# Side-chain changes in an antibody against a MaoC-like protein

The target is a bacterial MaoC-like domain-containing protein, or possibly one domain of it: MGRYFEEFNTGDVIESPSRVVTAEDIDTFVRLTGDNNRLHTDDAFAQSQGFPRRIAHGALVLSVATGLAWQTGILEDTTRAFRGITDWKFTLPVHPGDAIRIRGTITELKAYPRMKSGAVSIGLTVLNDAGQIVCTGSLNMLMAMRPAV

The starting antibody Fv, numbered sequentially along each chain, is: VH: EVQLVESGGGLVQPGGSLRLSCVASGLTFEKSLMSWVRQAPGKGLEWVSAIIIASGYTYYSDSVKGRFTISRDSSMNTLYLQMDSLRVEDTAVYFCARVASYEDGINSDGSNAILYWGQGTLVTVSS VL: QSVVTQPPSVSAAPGQKVTISCSGGSFGFGFFGVSWYQQLPGTAPKLLIYDNNKRLSGIPDRFSGSKSGTSATLDITGLQTGDEADYYCGTFDGSSYRHVFGGGTKLTVL

Here is the predicted structure of the unmutated complex.
Amino acid sequence: MGRYFEEFNTGDVIESPSRVVTAEDIDTFVRLTGDNNRLHTDDAFAQSQGFPRRIAHGALVLSVATGLAWQTGILEDTTRAFRGITDWKFTLPVHPGDAIRIRGTITELKAYPRMKSGAVSIGLTVLNDAGQIVCTGSLNMLMAMRPAV
Amino acid sequence: EVQLVESGGGLVQPGGSLRLSCVASGLTFEKSLMSWVRQAPGKGLEWVSAIIIASGYTYYSDSVKGRFTISRDSSMNTLYLQMDSLRVEDTAVYFCARVASYEDGINSDGSNAILYWGQGTLVTVSS
Amino acid sequence: QSVVTQPPSVSAAPGQKVTISCSGGSFGFGFFGVSWYQQLPGTAPKLLIYDNNKRLSGIPDRFSGSKSGTSATLDITGLQTGDEADYYCGTFDGSSYRHVFGGGTKLTVL
């Protein structure tokens, strides 16, 4: 069971395991989304643009990061809604075989008692295996309040 | 304390080869972005190459691409630079460098500054 | 197109202030900001300032950095003869994982 709204505190730090972003992940994301940009599909083209190899979609990295946030356990069965994403910035490329992980910090909390819910903002830093930031942004969640007993 | 100790520099003729080594201590080598930065006599700093130790992905400046190979041996905490087809313009002091990581506490905003530098090893390419 | 430029030299007397400029050209410095390195004669560079204006632990507060627009500065106040060195600004290019340095500024303390 994840956290109810009352169990979050501003400044709480949450960390995920690492996950390797594979070439198969990228190919699956191309197939799923139709985003066939040659930066993601063609090593020679990526090299002509200054990358050593093709790169993962920024949106794939974002998607993996939301999955890593779920894997921390804090969102299990207590999430009412994923309300949005703010200030998401892509800072380093992720290549096939790079591993990423997240560090989340609870930045804002706002109660909505009539809705039995609260808004939780989670500031994410996505890190590679060299401790370099690959992207940053906030997940804006609506979390359930504790059930009445 | 962190230390980076380079070796393998020397005098070589144009077209020759050298292999530089850098032994790292006091840091988590496997979780590092490592780099070589060179400085020709009387000139400024020039980035040469980088490697993400864990994944083995490598990056090269255009001036050395195809001639230099960066590599590592994680079991020995050692970074290498194999320099082939050397030219007179490759004459420089070569510094081993380690980019700041999140765990160092100074990369929380992602500036990727070079936090640790070796003392350098001189490579002289002349006939 | 990360082009970073610095003046080749600056000088001032002991006790005075100097400002060393660093220009990122029309593209500026981006997300990675600016770092400043000191290289004393015959030694390796060392990090002074990271993330535009943050001093590394142990660096005196008479060294300060700032960034505005496409330019950055390193200010050194209360100059000492031991500050005589080459100073480099630099940034990081995320697409190529490369560091880009300015040409360096030689500080002479007269």

All structures and binding effects here are model predictions, and experiments might show otherwise.

## Light-chain G94L

With light-chain G94L, the antibody is predicted to bind far worse than the parent sequence (the best design so far, here the starting one). The CDR-L3 glycine only grazes target T91, L92 and P93, and with leucine no reliable complex emerges. The loop may need glycine's small size or backbone freedom.

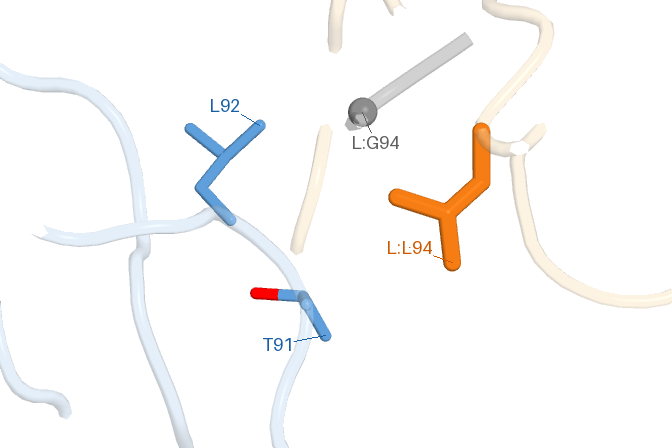
Light-chain G94L, laid onto the parent's pose near target T91 and L92, with the old side chain gray, the new one orange and target residues blue. Only one of the repeated predictions is pictured each time, with dashes for its possible hydrogen bonds; the text goes by what most predictions agree on, which may be fewer bonds.

## Heavy-chain N107R

The heavy-chain N107R variant is predicted to bind worse. In CDR-H3, the asparagine brushes target G131, Q132 and I133. Arginine brings a positive charge close to target R103, so repulsion is a likely cause.

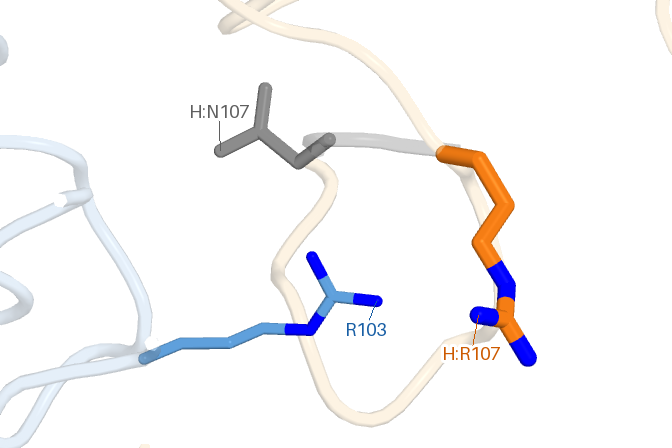
Heavy-chain N107R near target R103, with the parent laid onto the variant's pose.

## Light-chain F31Y and S95A

Together, light-chain F31Y and S95A leave predicted binding about the same. In CDR-L1, tyrosine rests against target T91 just as phenylalanine does. In CDR-L3, serine lies against target F51, whereas alanine only skims F51 and P93. Both modest changes seem tolerated, though their effects could offset each other. Neither is kept.

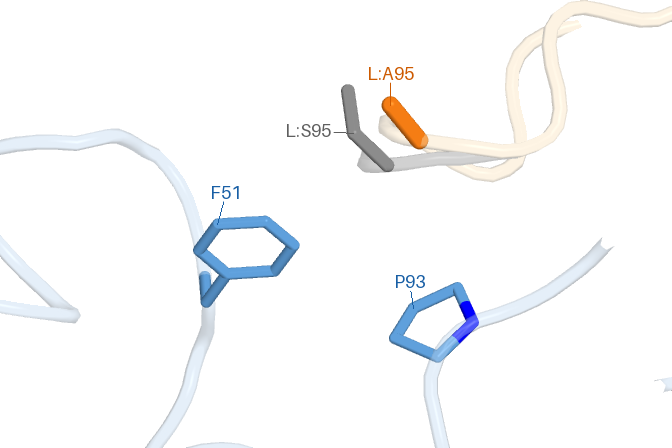
Light-chain S95A beside target F51 and P93.

## Heavy-chain N107R and N112E

Pairing heavy-chain N107R with N112E gives a variant predicted to bind far worse. In the parent, N112 of CDR-H3 hydrogen-bonds to target Q132, but the variant has no dependable pose to compare. The drop exceeds that for N107R alone, suggesting an added cost from the longer, charged glutamate.

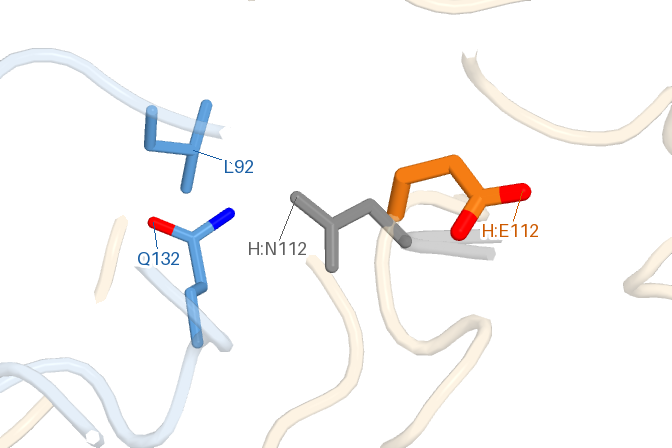
Heavy-chain N112E with target L92 and Q132.

## Light-chain G94E

Light-chain G94E is also predicted to bind worse. Glutamate presses against target L92, which glycine hardly reaches, while heavy-chain Y57 shifts its packing from target H95 to G97. Since both leucine and glutamate do worse at light-chain 94, added bulk or lost flexibility is a more plausible cause than charge.

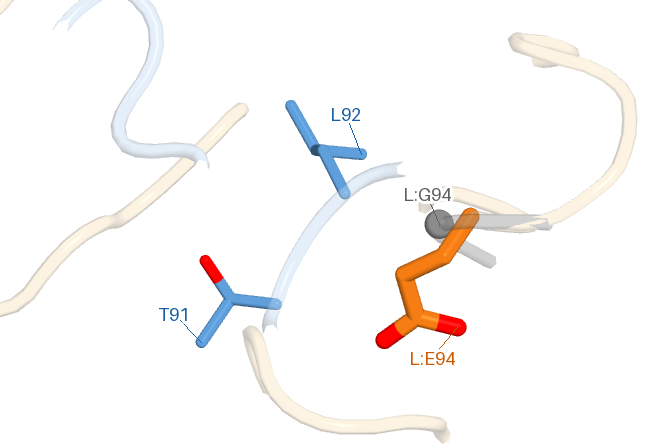
Light-chain G94E next to target T91 and L92.

## Heavy-chain S55Y and N112Y

The variant carrying heavy-chain S55Y and N112Y is predicted to bind far worse. The parent's S55, in CDR-H2, lightly touches target G97 and D98, and N112 makes its hydrogen bond to target Q132. With tyrosines at both sites, the antibody cannot be placed with confidence. Either ring might crowd the interface, and their effects cannot be separated.

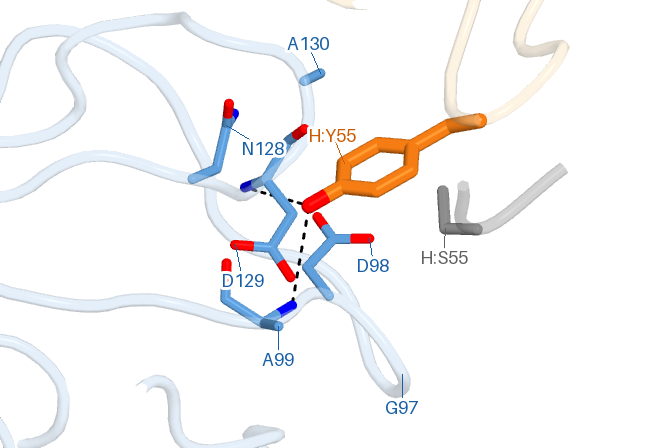
Heavy-chain S55Y among target G97, D98, A99, N128, D129 and A130.

## Heavy-chain S101K and light-chain S95L

Combining heavy-chain S101K with light-chain S95L is predicted to make the antibody bind worse. The CDR-H3 lysine extends serine's contact with target G131 to A130, and the leucine keeps the contact with target F51. Elsewhere, heavy-chain Y57 loses its hydrogen bond to target R53 and its packing against H95, and heavy-chain N112 loses its bond to target Q132. One or both larger side chains may unsettle the fit. The starting sequence remains the parent.

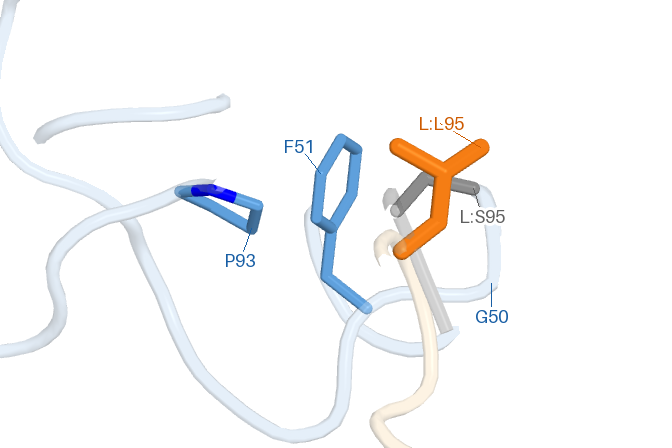
Light-chain S95L with target G50, F51 and P93.

## Heavy-chain Y57L and S111D

With heavy-chain Y57L and S111D, the antibody is predicted to bind better, and both changes enter the parent sequence. The CDR-H2 tyrosine lies across target R53, H95, P96 and D98, hydrogen-bonding to R53 and the P96 backbone. Leucine retains only the D98 contact, but its neighbours step in: the heavy-chain T58 backbone hydrogen-bonds to target R53, and heavy-chain Y59 packs against target H95. Light-chain F32 loses touch with target T91.

The smaller side chain may let CDR-H2 settle more comfortably. Heavy-chain 111, in CDR-H3, has no lasting target contact as serine or aspartate, but this variant alone cannot divide the credit.

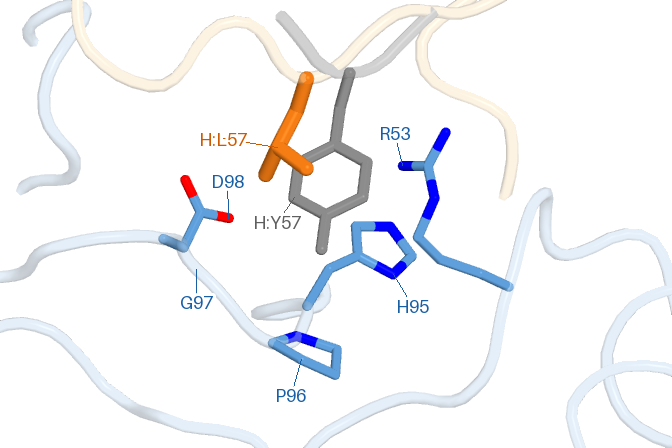
Heavy-chain Y57L alongside target R53, H95, P96, G97 and D98.

## Light-chain S95I

Light-chain S95I is predicted to bind better still and is carried forward. Serine meets only target F51, while isoleucine covers G50 as well. Light-chain Y97 gives up its packing and backbone hydrogen bond with target P93. A branched side chain probably fits the surface formed by the target's glycine and aromatic ring more fully. The earlier leucine came with a second change, so it offers no clean comparison.

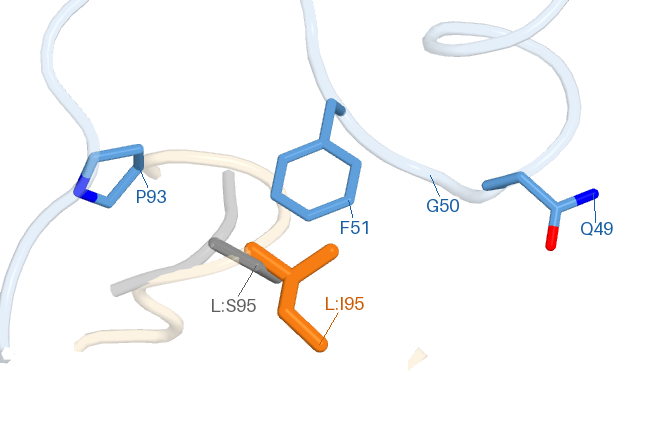
Light-chain S95I near target Q49, G50, F51 and P93.

## Light-chain I95T

Predicted binding is essentially unchanged by light-chain I95T, so isoleucine stays. Threonine keeps the packing against target G50 and F51. Both residues branch at the beta carbon, which suggests that shape matters more here than hydrophobicity.

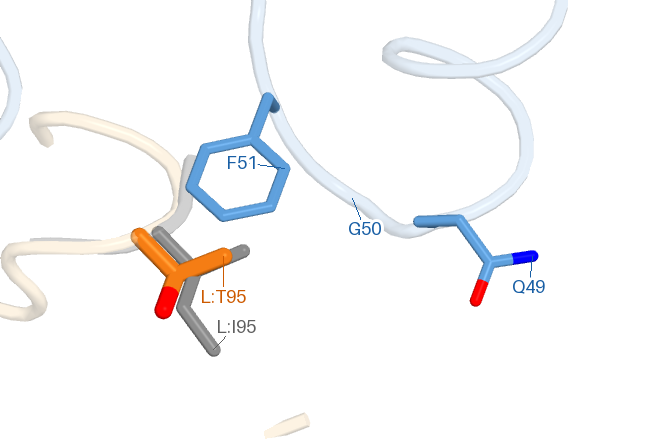
Light-chain I95T beside target Q49, G50 and F51.

## Heavy-chain L57Y

Restoring the tyrosine with heavy-chain L57Y yields a variant predicted to bind far worse. The ring rests on target R53 instead of leucine's partner D98, without recovering its original network. Hydrogen bonds from the heavy-chain T58 backbone to target R53 and from heavy-chain Y59 to target H95 disappear. Heavy-chain L33 also leaves target Q132, and heavy-chain K31 approaches the like-charged target R101.

Because heavy-chain D111 is still present, this variant isolates the value of leucine in the current parent. The ring probably keeps its neighbours from their preferred contacts.

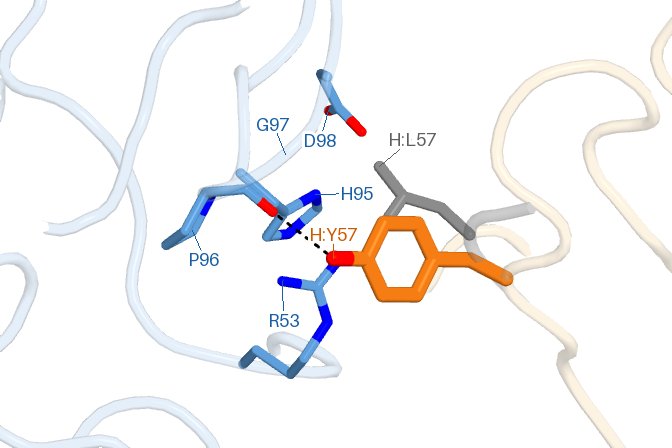
Heavy-chain L57Y with target R53, H95, P96, G97 and D98.

## Heavy-chain N112V

The heavy-chain N112V variant is predicted to bind far worse. Valine cannot form asparagine's side-chain hydrogen bond to target Q132 and scarcely reaches that residue. The parent's bond from heavy-chain N107 to the target G131 backbone goes too. Consistent with the glutamate and tyrosine variants, a short, neutral amide appears to hold this part of CDR-H3 in place.

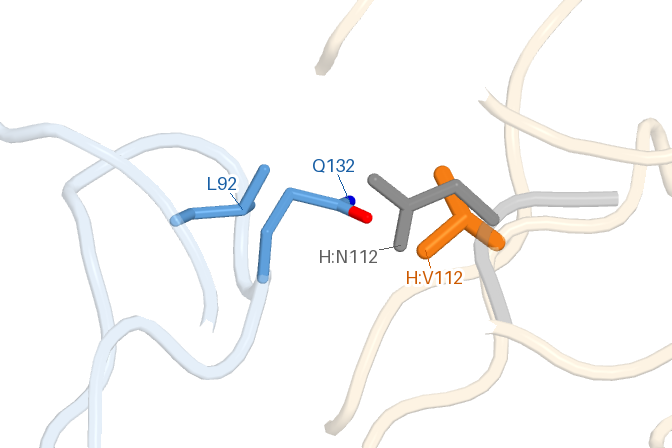
Heavy-chain N112V near target L92 and Q132.

## Heavy-chain S101N

Heavy-chain S101N is predicted to bind worse. Asparagine sits against target G131 as serine does, while light-chain Y97 loses its packing against target H95. The local contacts do not explain the decline, though this variant and the earlier one containing lysine both fit a preference for a small side chain.

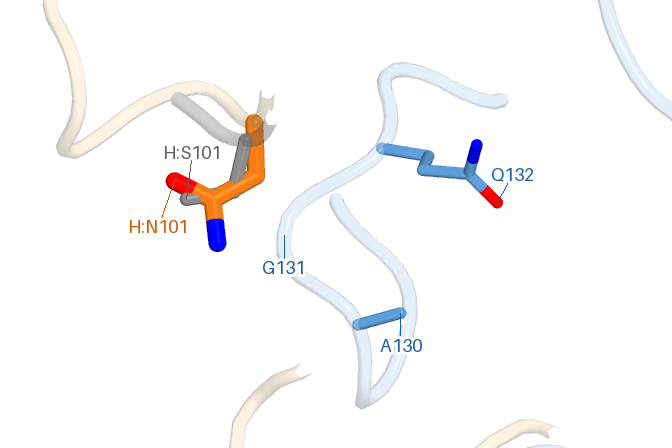
Heavy-chain S101N beside target A130, G131 and Q132.

## Light-chain F32Q

With light-chain F32Q, the antibody is predicted to bind better, and the change is kept. The CDR-L1 phenylalanine packs against target L92, whereas glutamine only grazes T91 and L92. Across the interface, heavy-chain Y59 gains packing and a hydrogen bond with target R53, and heavy-chain N112 packs against target Q132. In exchange, Q132 loses its contact with heavy-chain L33 and its bond to the heavy-chain A100 backbone, and light-chain Y97 leaves target L92. The benefit seems indirect: removing the ring may let the antibody reseat itself.

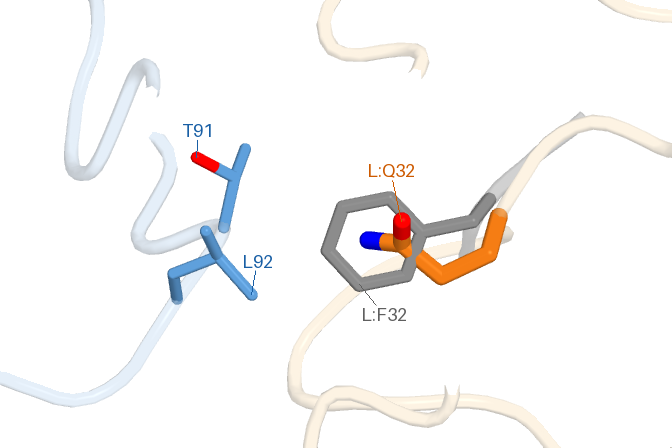
Light-chain F32Q next to target T91 and L92.

## The resulting design

The best design carries heavy-chain Y57L and S111D with light-chain F32Q and S95I. It is predicted to bind far better than the starting antibody, with a confidently modelled interface.

Its sequence is: VH: EVQLVESGGGLVQPGGSLRLSCVASGLTFEKSLMSWVRQAPGKGLEWVSAIIIASGLTYYSDSVKGRFTISRDSSMNTLYLQMDSLRVEDTAVYFCARVASYEDGINSDGDNAILYWGQGTLVTVSS VL: QSVVTQPPSVSAAPGQKVTISCSGGSFGFGFQGVSWYQQLPGTAPKLLIYDNNKRLSGIPDRFSGSKSGTSATLDITGLQTGDEADYYCGTFDGISYRHVFGGGTKLTVL

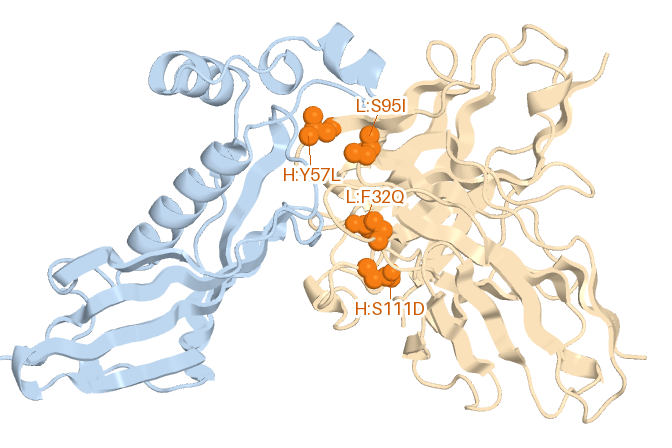
The final complex, with the target pale blue, the antibody pale orange and side chains that differ from the start as orange spheres.

## What the target wants from a binder

The predictions favor precise polar contacts from CDR-H3 around target G131 and Q132: asparagine at heavy-chain 112, a small serine at 101 and a neutral asparagine at 107. Heavy-chain Y102 hydrogen-bonds to target R103 and the G131 backbone while packing against T125, L127 and I133, and heavy-chain E103 forms a salt bridge with target R101. These two positions carry contacts from the start but are never varied.

In CDR-H2, the predictions favor leucine at heavy-chain 57 against target D98, with the T58 backbone engaging target R53 and Y59 engaging both R53 and H95. On the light chain, they favor glycine at 94, glutamine over phenylalanine at 32, and beta-branched isoleucine or threonine at 95 against target G50 and F51. The unvaried light-chain F92 meets target L92, and light-chain Y97 meets target H95 and Q132.

They disfavor positive charge near target R103, larger residues at light-chain 94 or heavy-chain 101, and loss of the heavy-chain N112 amide. Aromatic rings at heavy-chain 57 and light-chain 32 are also best avoided in this setting: although they touch more of the target, the interface as a whole is predicted to do better without them.